Biochemist: The target is the DUF4367 domain-containing protein from Qingrenia yutianensis: MQIPNPLVEYKTVDEAKNTLSFDAPVPTFVPDGYKIDYVGTIAGETLQIFYKNGKNEIVFRAAKGSDDISGDYNVYKNTKTVSVNGTDAKYRENVETSGAVWTKDGLTFSVYADTVISEKDASDIIASVK

The starting antibody Fv is: VH: EVQLQQSGPVLVKPGASVKISCKASGYTFTDYFMHWVRQSNGKSLEWIGRIYPSSDHTSYKHNFKDKASLTVDKSSSTAYMELHSLTSEDSAVYYCARYSFDYWGQGTTLTVSS VL: QAVVTQESALTTSPGETVTLTCRSSTGAITENSELNWVQEKPDHLFTGLIAGTNVRFPGVPARFSGSLIGDKAALTITGAQTEDEAIYFCALGSLFNWVFGGGTKLTVL

A model of the two together, with the target as the first chain:
Amino acid sequence: MQIPNPLVEYKTVDEAKNTLSFDAPVPTFVPDGYKIDYVGTIAGETLQIFYKNGKNEIVFRAAKGSDDISGDYNVYKNTKTVSVNGTDAKYRENVETSGAVWTKDGLTFSVYADTVISEKDASDIIASVK
Amino acid sequence: EVQLQQSGPVLVKPGASVKISCKASGYTFTDYFMHWVRQSNGKSLEWIGRIYPSSDHTSYKHNFKDKASLTVDKSSSTAYMELHSLTSEDSAVYYCARYSFDYWGQGTTLTVSS
Amino acid sequence: QAVVTQESALTTSPGETVTLTCRSSTGAITENSELNWVQEKPDHLFTGLIAGTNVRFPGVPARFSGSLIGDKAALTITGAQTEDEAIYFCALGSLFNWVFGGGTKLTVL
């Protein structure tokens, strides 16, 4: 018996969203130079989108519930709460990585970059999730 | 049944580039991403990066972004890692490994001689 | 920078139960962590044993099991056999990195 691969790739965001039991909001803004590079689902439950700019990347995740789904286990130097359109997001960064997690309307979200992006860029991504 | 067959050992001079291959068989190549890992003598395993064969999506450990380039040839079910600007510190055994580290290639020894 | 720590060496005997542990410097290993156990036998023969905290890959003997003990992950071999003499690595994944422990050399005498 083989362990099923929980990762399933799709050609488009809409294709991936249609496999989920909820309407997954997605970013409509990413920083200049980033383009969608990968779209998929994790265990049929979590939407995952990778954006790429050269060798730098941003990953977005959305799922039902309130748990932290980011897959992030880094140690952070700076952590703070950022308020975006009435929603509080926990922003965090270290010297190599930055990101945020938040919940809204029974859904849980994360956005992470493998560089330190500005708090403004992080807030703009969060605000654009629709 | 799952097999990952890597290219043979390589001896190169500092400053060179090298391309290591990993041919997959016994499963649907595009359904699983492929990791690349190295082990230097006397050291732990270091993760280099991974590639999703169907989309060519790549992710790299921060310190390998300028060292490694990962590609695939879907028609031959083969993953490649190109290593750039080699130094003696890059001498190691390099492995490909499938998705959950369940299946590994046999390793490719790279020696960078001064 | 995350550090994954394992016992450097353990000795057991055929038929005995031995438990190897894996600890992360960044916090507790939980059921939501990306964790894998890998076995290395002589001549760099690497094979996967366990995905997540407790799921054996196909073909892995039932004497191998995974678990969580406090903040650590554990690999237990129940009824160790001489062919289990190997180096055992845990690997902990995050979004942009995987970190391997230094490996535990298990001797079965």

Structural biologist: All structures and binding effects here, however plausible, are computed rather than measured.

Biochemist: Numbering sequentially along the heavy (H:) and light (L:) chains, the first mutant has lysine in place of H:Tyr32 and asparagines in place of L:Leu95 and L:Phe96. What happens?

Structural biologist: H:Tyr32 rests on target Asn5, while both light-chain residues cover a patch around target Val59 and Tyr112. The mutant ranks far lower. The asparagines hydrogen-bond to target Arg61 and Glu57 but abandon Val59, so polar bonds probably compensate poorly for the lost hydrophobic cover.

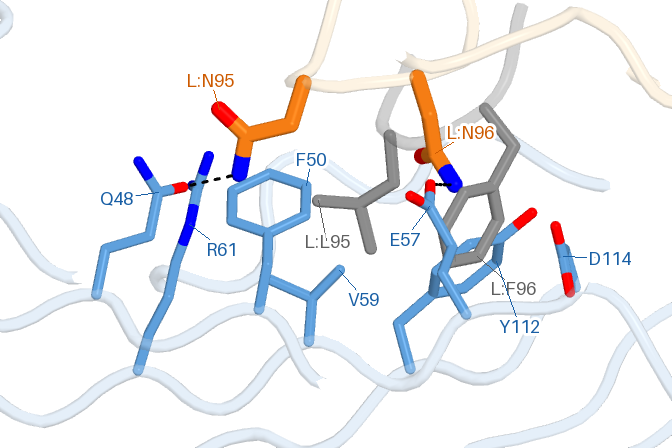
Asparagines in place of L:Leu95 and L:Phe96 near target Glu57, Val59, Arg61 and Tyr112, with old side chains gray, new ones orange and target residues blue. These views use one predicted model apiece and draw its polar contacts as dashes; the text counts only contacts that most of the models share.

Biochemist: What about leucine in place of H:Tyr52, serine in place of H:Thr58 and phenylalanine in place of H:Ser100?

Structural biologist: H:Tyr52 touches target Tyr38, H:Thr58 hydrogen-bonds to target Lys52, and H:Ser100 has no stable partner. This ranks higher and becomes the working design. Leucine and serine preserve those contacts, leucine adds target Glu9, and phenylalanine covers target Ile3, Asn5 and Pro6. Filling that space plausibly helps, though no replacement is isolated.

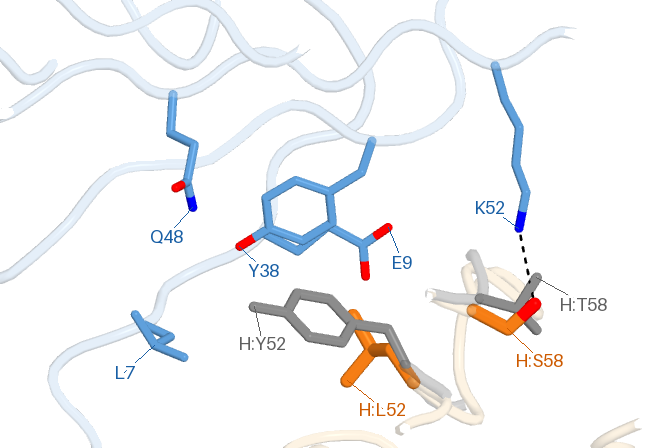
Serine in place of H:Thr58 and leucine in place of H:Tyr52, near target Glu9, Tyr38 and Lys52.

Biochemist: And lysine in place of H:Ser55, threonine in place of H:Ser58 and tyrosine in place of H:Phe100?

Structural biologist: The serines bond to target Glu9 and Lys52, and the phenylalanine sits as just described. The combination is computed to be strongly unfavorable. Lysine forms a salt bridge with Glu9, threonine keeps Lys52, and tyrosine loses target Asn5. These modest shifts don't explain so large a drop.

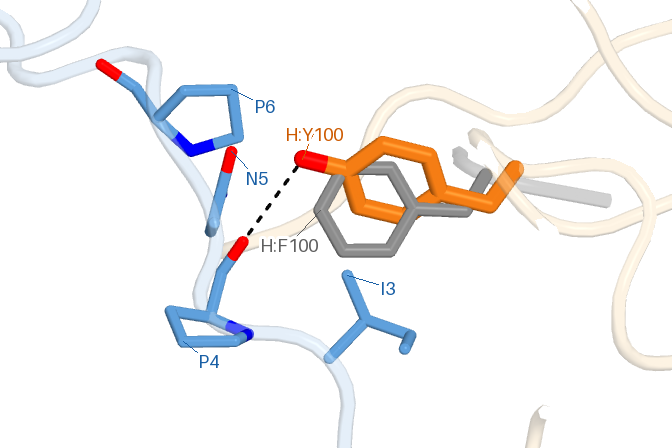
Tyrosine in place of H:Phe100, beside target Ile3, Asn5 and Pro6.

Biochemist: Next is glycine in place of both H:Leu52 and L:Glu34, with asparagine in place of H:His57.

Structural biologist: H:Leu52 contacts target Glu9 and Tyr38, L:Glu34 grazes target Tyr73, and H:His57 bonds to target Asp37 while lying against Tyr38 and Phe50. This one ranks lower. H:Gly52 makes no lasting contact, and H:Asn57 loses the hydrogen bond and Phe50, suggesting that the smaller residues leave these strands poorly covered.

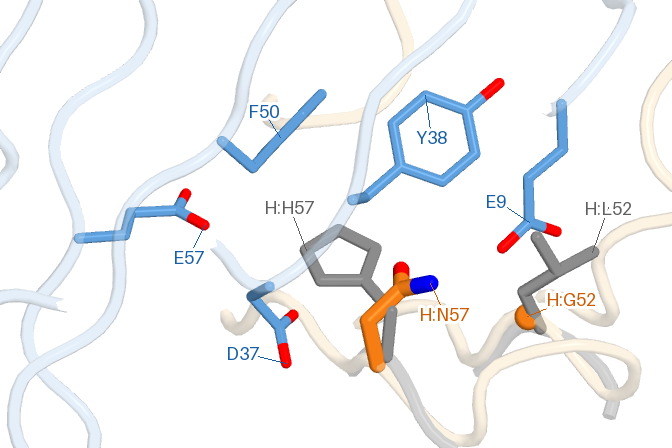
Asparagine in place of H:His57 and glycine in place of H:Leu52, near target Asp37, Tyr38 and Phe50.

Biochemist: How about tyrosine in place of H:His57, glutamate in place of H:Ser58 and alanine in place of H:Ser59?

Structural biologist: The originals hydrogen-bond to target Asp37, Lys52 and Glu57, respectively. The mutant ranks far below the working design. Its placement on the target is too uncertain to describe contacts, so disruption of that polar network is only a guess.

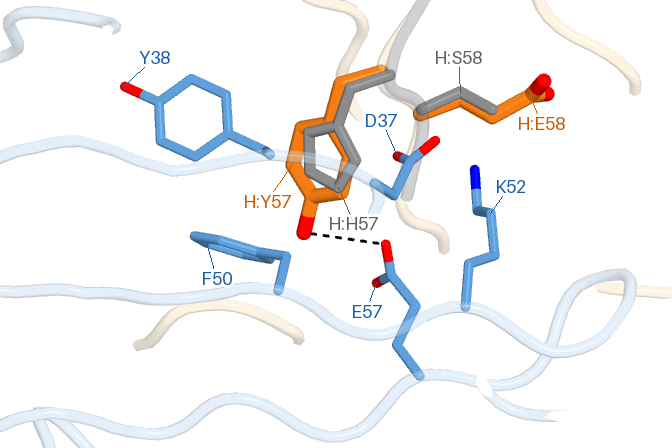
Tyrosine in place of H:His57 and glutamate in place of H:Ser58, with target Asp37, Lys52 and Glu57.

Biochemist: What follows from phenylalanine in place of H:Tyr32, tyrosine in place of L:Ser33 and methionine in place of L:Leu95?

Structural biologist: H:Tyr32 meets target Asn5, L:Ser33 bonds to target Tyr73, and L:Leu95 contacts target Ser70, Gly71 and Tyr112. The ranking is essentially unchanged, so the working design stays. The new rings lie against Asn5 and Tyr73, while methionine retains Tyr112 and a backbone bond to Gly71, apparently serving much as leucine does.

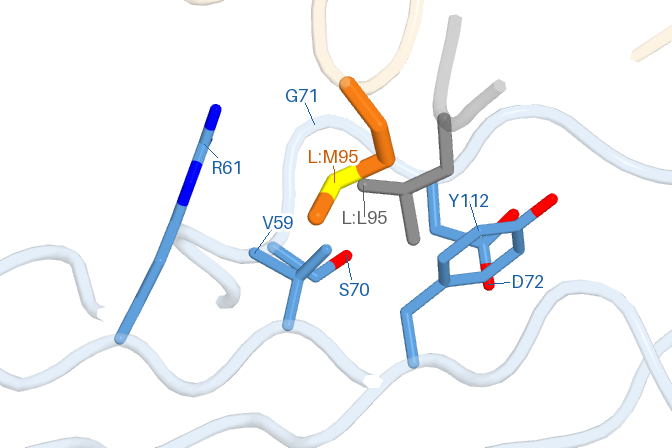
Methionine in place of L:Leu95, near target Val59, Gly71 and Tyr112.

Biochemist: And proline in place of H:Tyr99, leucine in place of H:Phe100 and isoleucine in place of L:Leu95?

Structural biologist: The two rings cover the target between Ile3 and Leu7, and L:Leu95 has its Gly71 backbone bond. This set is computed to be unfavorable. Proline loses contact, H:Leu100 only skims the surface, and isoleucine shifts to target Phe50, Val59 and Arg61 without that bond. Either loop could be responsible.

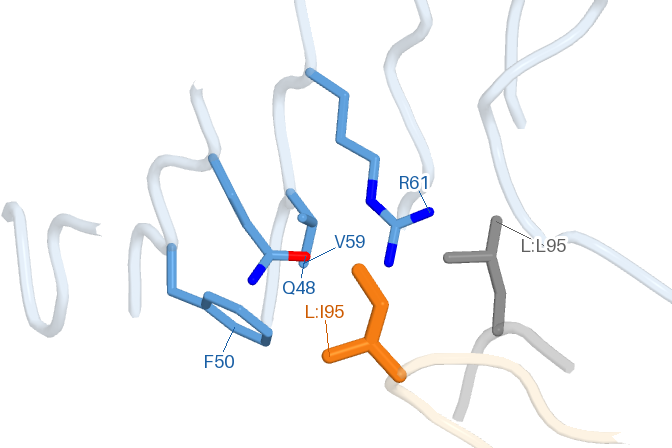
Isoleucine in place of L:Leu95 near target Phe50, Val59 and Arg61, with the old binder superimposed on the new pose.

Biochemist: What about tyrosine in place of H:Gly26, phenylalanine in place of H:Leu52 and arginine in place of H:Tyr99?

Structural biologist: H:Gly26 brushes target Gln2, H:Leu52 meets target Glu9 and Tyr38, and H:Tyr99 covers target Pro6 and Leu7. The result ranks lower. H:Tyr26 finds no partner, phenylalanine keeps leucine's contacts, and arginine retains only Leu7. Losing Pro6, along with other contacts to Gln2, may account for it.

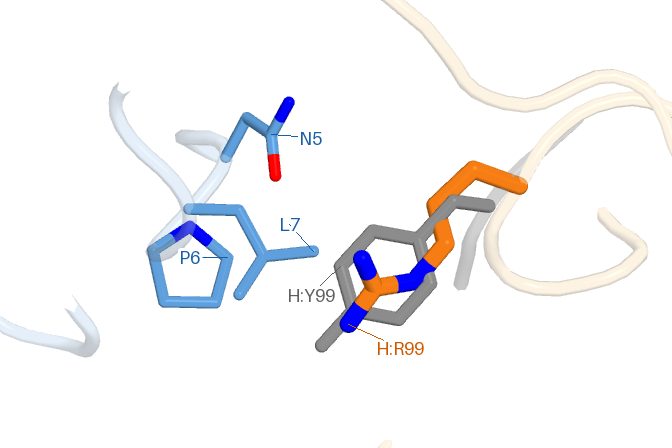
Arginine in place of H:Tyr99, beside target Asn5, Pro6 and Leu7.

Biochemist: Then comes glutamine in place of H:Tyr99, isoleucine in place of L:Val55 and valine in place of L:Phe57.

Structural biologist: The tyrosine lies on target Pro6 and Leu7, and both light-chain residues touch target Ile3. Ranking far higher, this becomes the working design. Glutamine hydrogen-bonds to target Asn5, isoleucine keeps Ile3, and valine scarcely reaches it. H:Tyr32 also moves from Asn5 to bond with target Gln2. Pairing two amides may suit this spot, but the three replacements share the credit.

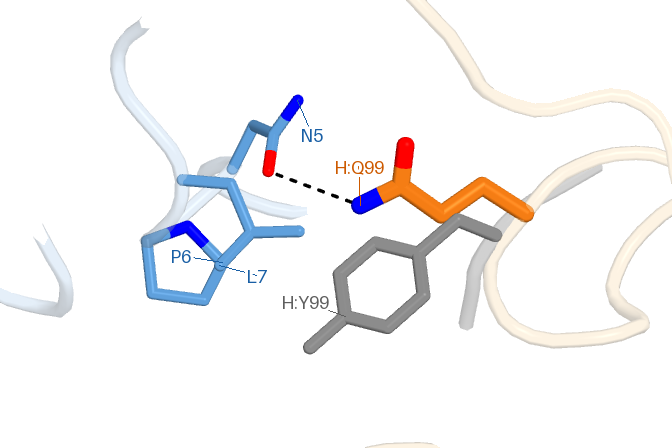
Glutamine in place of H:Tyr99, beside target Asn5, Pro6 and Leu7.

Biochemist: How do aspartate in place of H:Tyr32, glycine in place of H:Ser55 and histidine in place of L:Ser94 fare?

Structural biologist: The old residues hydrogen-bond to target Gln2, Glu9 and the Tyr73 backbone, respectively. The change is computed to be unfavorable. All three bonds disappear, although histidine spreads over target Gly71 to Tyr73 and Tyr112. The added packing seemingly fails to offset the combined losses.

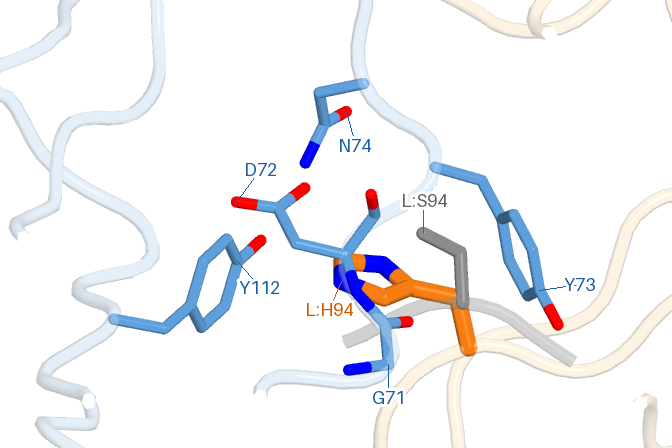
Histidine in place of L:Ser94, near target Gly71, Asp72, Tyr73 and Tyr112.

Biochemist: And leucine in place of H:Tyr32, with glutamines in place of L:Glu34 and L:Gly93?

Structural biologist: H:Tyr32 bonds to target Gln2, L:Glu34 has no steady partner, and L:Gly93 grazes target Gly71 and Tyr73. This mutant ranks higher and is carried forward. The new side chains hardly touch the target, but H:Asp102 and L:Ala51 now meet target Ile3, and L:Gln1 forms a backbone bond with target Val75. Other contacts vanish, so the cause is unclear and possibly indirect.

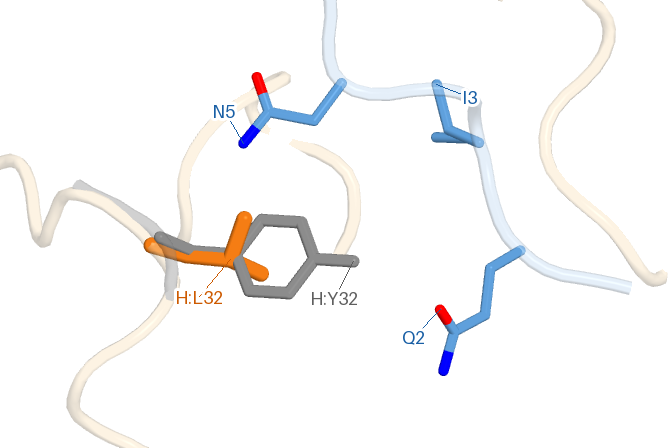
Leucine in place of H:Tyr32, near target Gln2, Ile3 and Asn5.

Biochemist: What about threonine in place of H:Ser55, asparagine in place of H:Gln99 and serine in place of L:Gly27?

Structural biologist: H:Ser55 and H:Gln99 bond to target Glu9 and Asn5, while L:Gly27 brushes target Tyr73. The mutant ranks lower. L:Ser27 settles against Tyr73, but both bonds go, and H:Phe33 leaves target Leu7. Asparagine, one carbon shorter than glutamine, may lack the necessary reach.

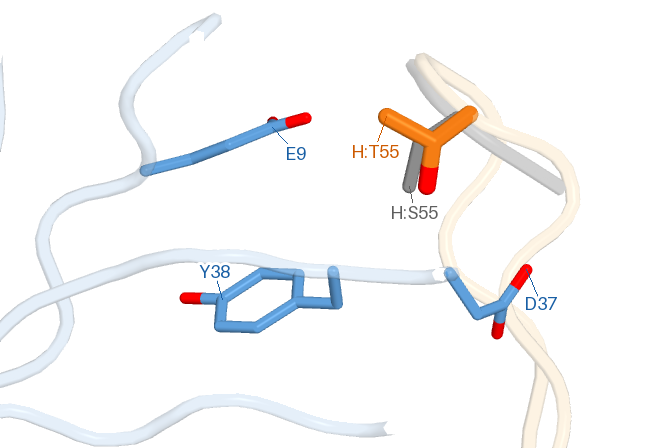
Threonine in place of H:Ser55, near target Glu9, Asp37 and Tyr38.

Biochemist: And arginine in place of H:Ser54, glycine in place of H:Ser55 and alanine in place of L:Thr30?

Structural biologist: Both serines bond to target Glu9, and the threonine skims target Tyr73. The effect is computed to be neutral, and nothing is kept. Both Glu9 bonds disappear, while alanine's backbone takes over a Tyr73 bond from L:Ala28. The Glu9 bonds therefore look dispensable, at least in this combination.

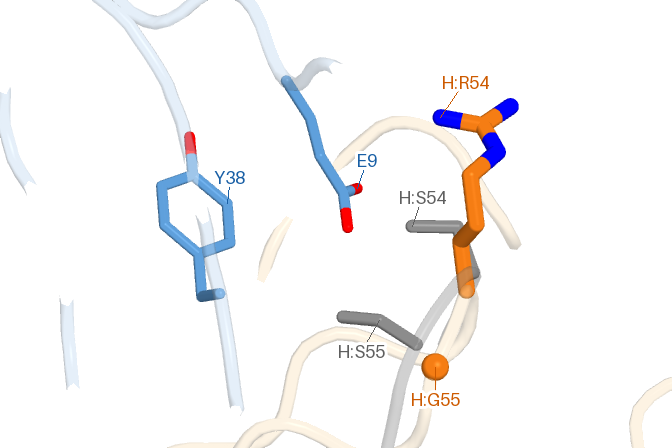
Glycine in place of H:Ser55 and arginine in place of H:Ser54, near target Glu9 and Tyr38.

Biochemist: What do aspartates in place of L:Thr26 and L:Ser94 do, with tryptophan in place of L:Phe96?

Structural biologist: The threonine and serine bond to target Tyr73's backbone, and the phenylalanine covers the patch around target Phe50, Val59 and Tyr112. This ranks about level with the working design, which stays. L:Asp26 loses its bond, while L:Asp94 keeps its own but sits near the like-charged target Asp72. Tryptophan preserves most packing and bonds to target Glu57. Gains and losses may cancel.

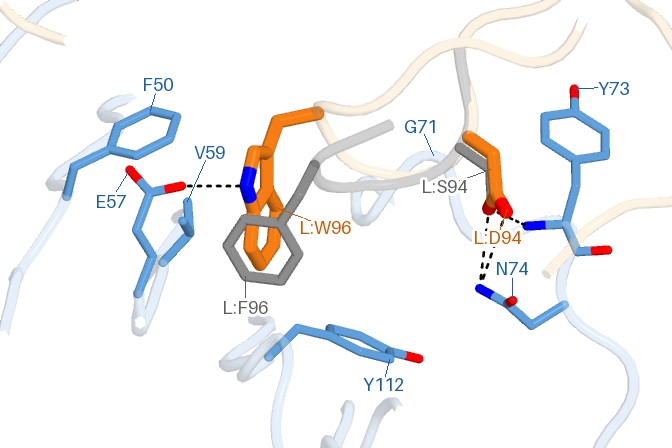
Tryptophan in place of L:Phe96 and aspartate in place of L:Ser94, near target Glu57, Val59, Tyr73 and Tyr112.

Biochemist: Which design is best overall?

Structural biologist: The one carrying H:Leu32, H:Leu52, H:Ser58, H:Gln99, H:Phe100, L:Gln34, L:Ile55, L:Val57 and L:Gln93. It ranks far higher than the start, with a confidently predicted interface: VH: EVQLQQSGPVLVKPGASVKISCKASGYTFTDLFMHWVRQSNGKSLEWIGRILPSSDHSSYKHNFKDKASLTVDKSSSTAYMELHSLTSEDSAVYYCARQFFDYWGQGTTLTVSS VL: QAVVTQESALTTSPGETVTLTCRSSTGAITENSQLNWVQEKPDHLFTGLIAGTNIRVPGVPARFSGSLIGDKAALTITGAQTEDEAIYFCALQSLFNWVFGGGTKLTVL

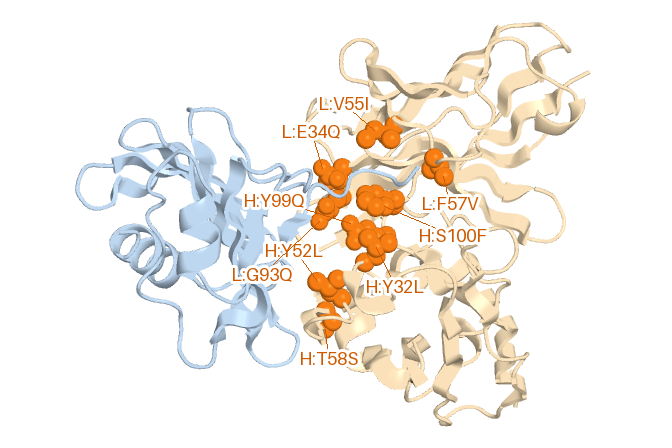
The final complex, with the target pale blue, the binder pale orange and side chains that differ from the start as orange spheres.

Biochemist: So what does this target want from a binder?

Structural biologist: Because replacements come in groups, individual preferences are inferences. The predictions favor hydrophobic cover around target Val59 and Tyr112 from L:Leu95 and L:Phe96, with methionine and tryptophan, respectively, tolerated. Along target Ile3 to Pro6, they favor the ring of H:Phe100 beside the long amide of H:Gln99. They also favor packing on target Tyr38 from H:Leu52, and hydrogen bonds from H:His57, H:Ser58 and H:Ser59 to the target's charged strand residues. L:Ser94 and its neighbors hold target Tyr73, and framework H:Lys65 pairs with target Asp114.

The predictions argue against small polar residues on the hydrophobic patch, stripping H:Leu52 to glycine, reworking H:His57 through H:Ser59 together, and putting proline, arginine or asparagine in place of H:Gln99.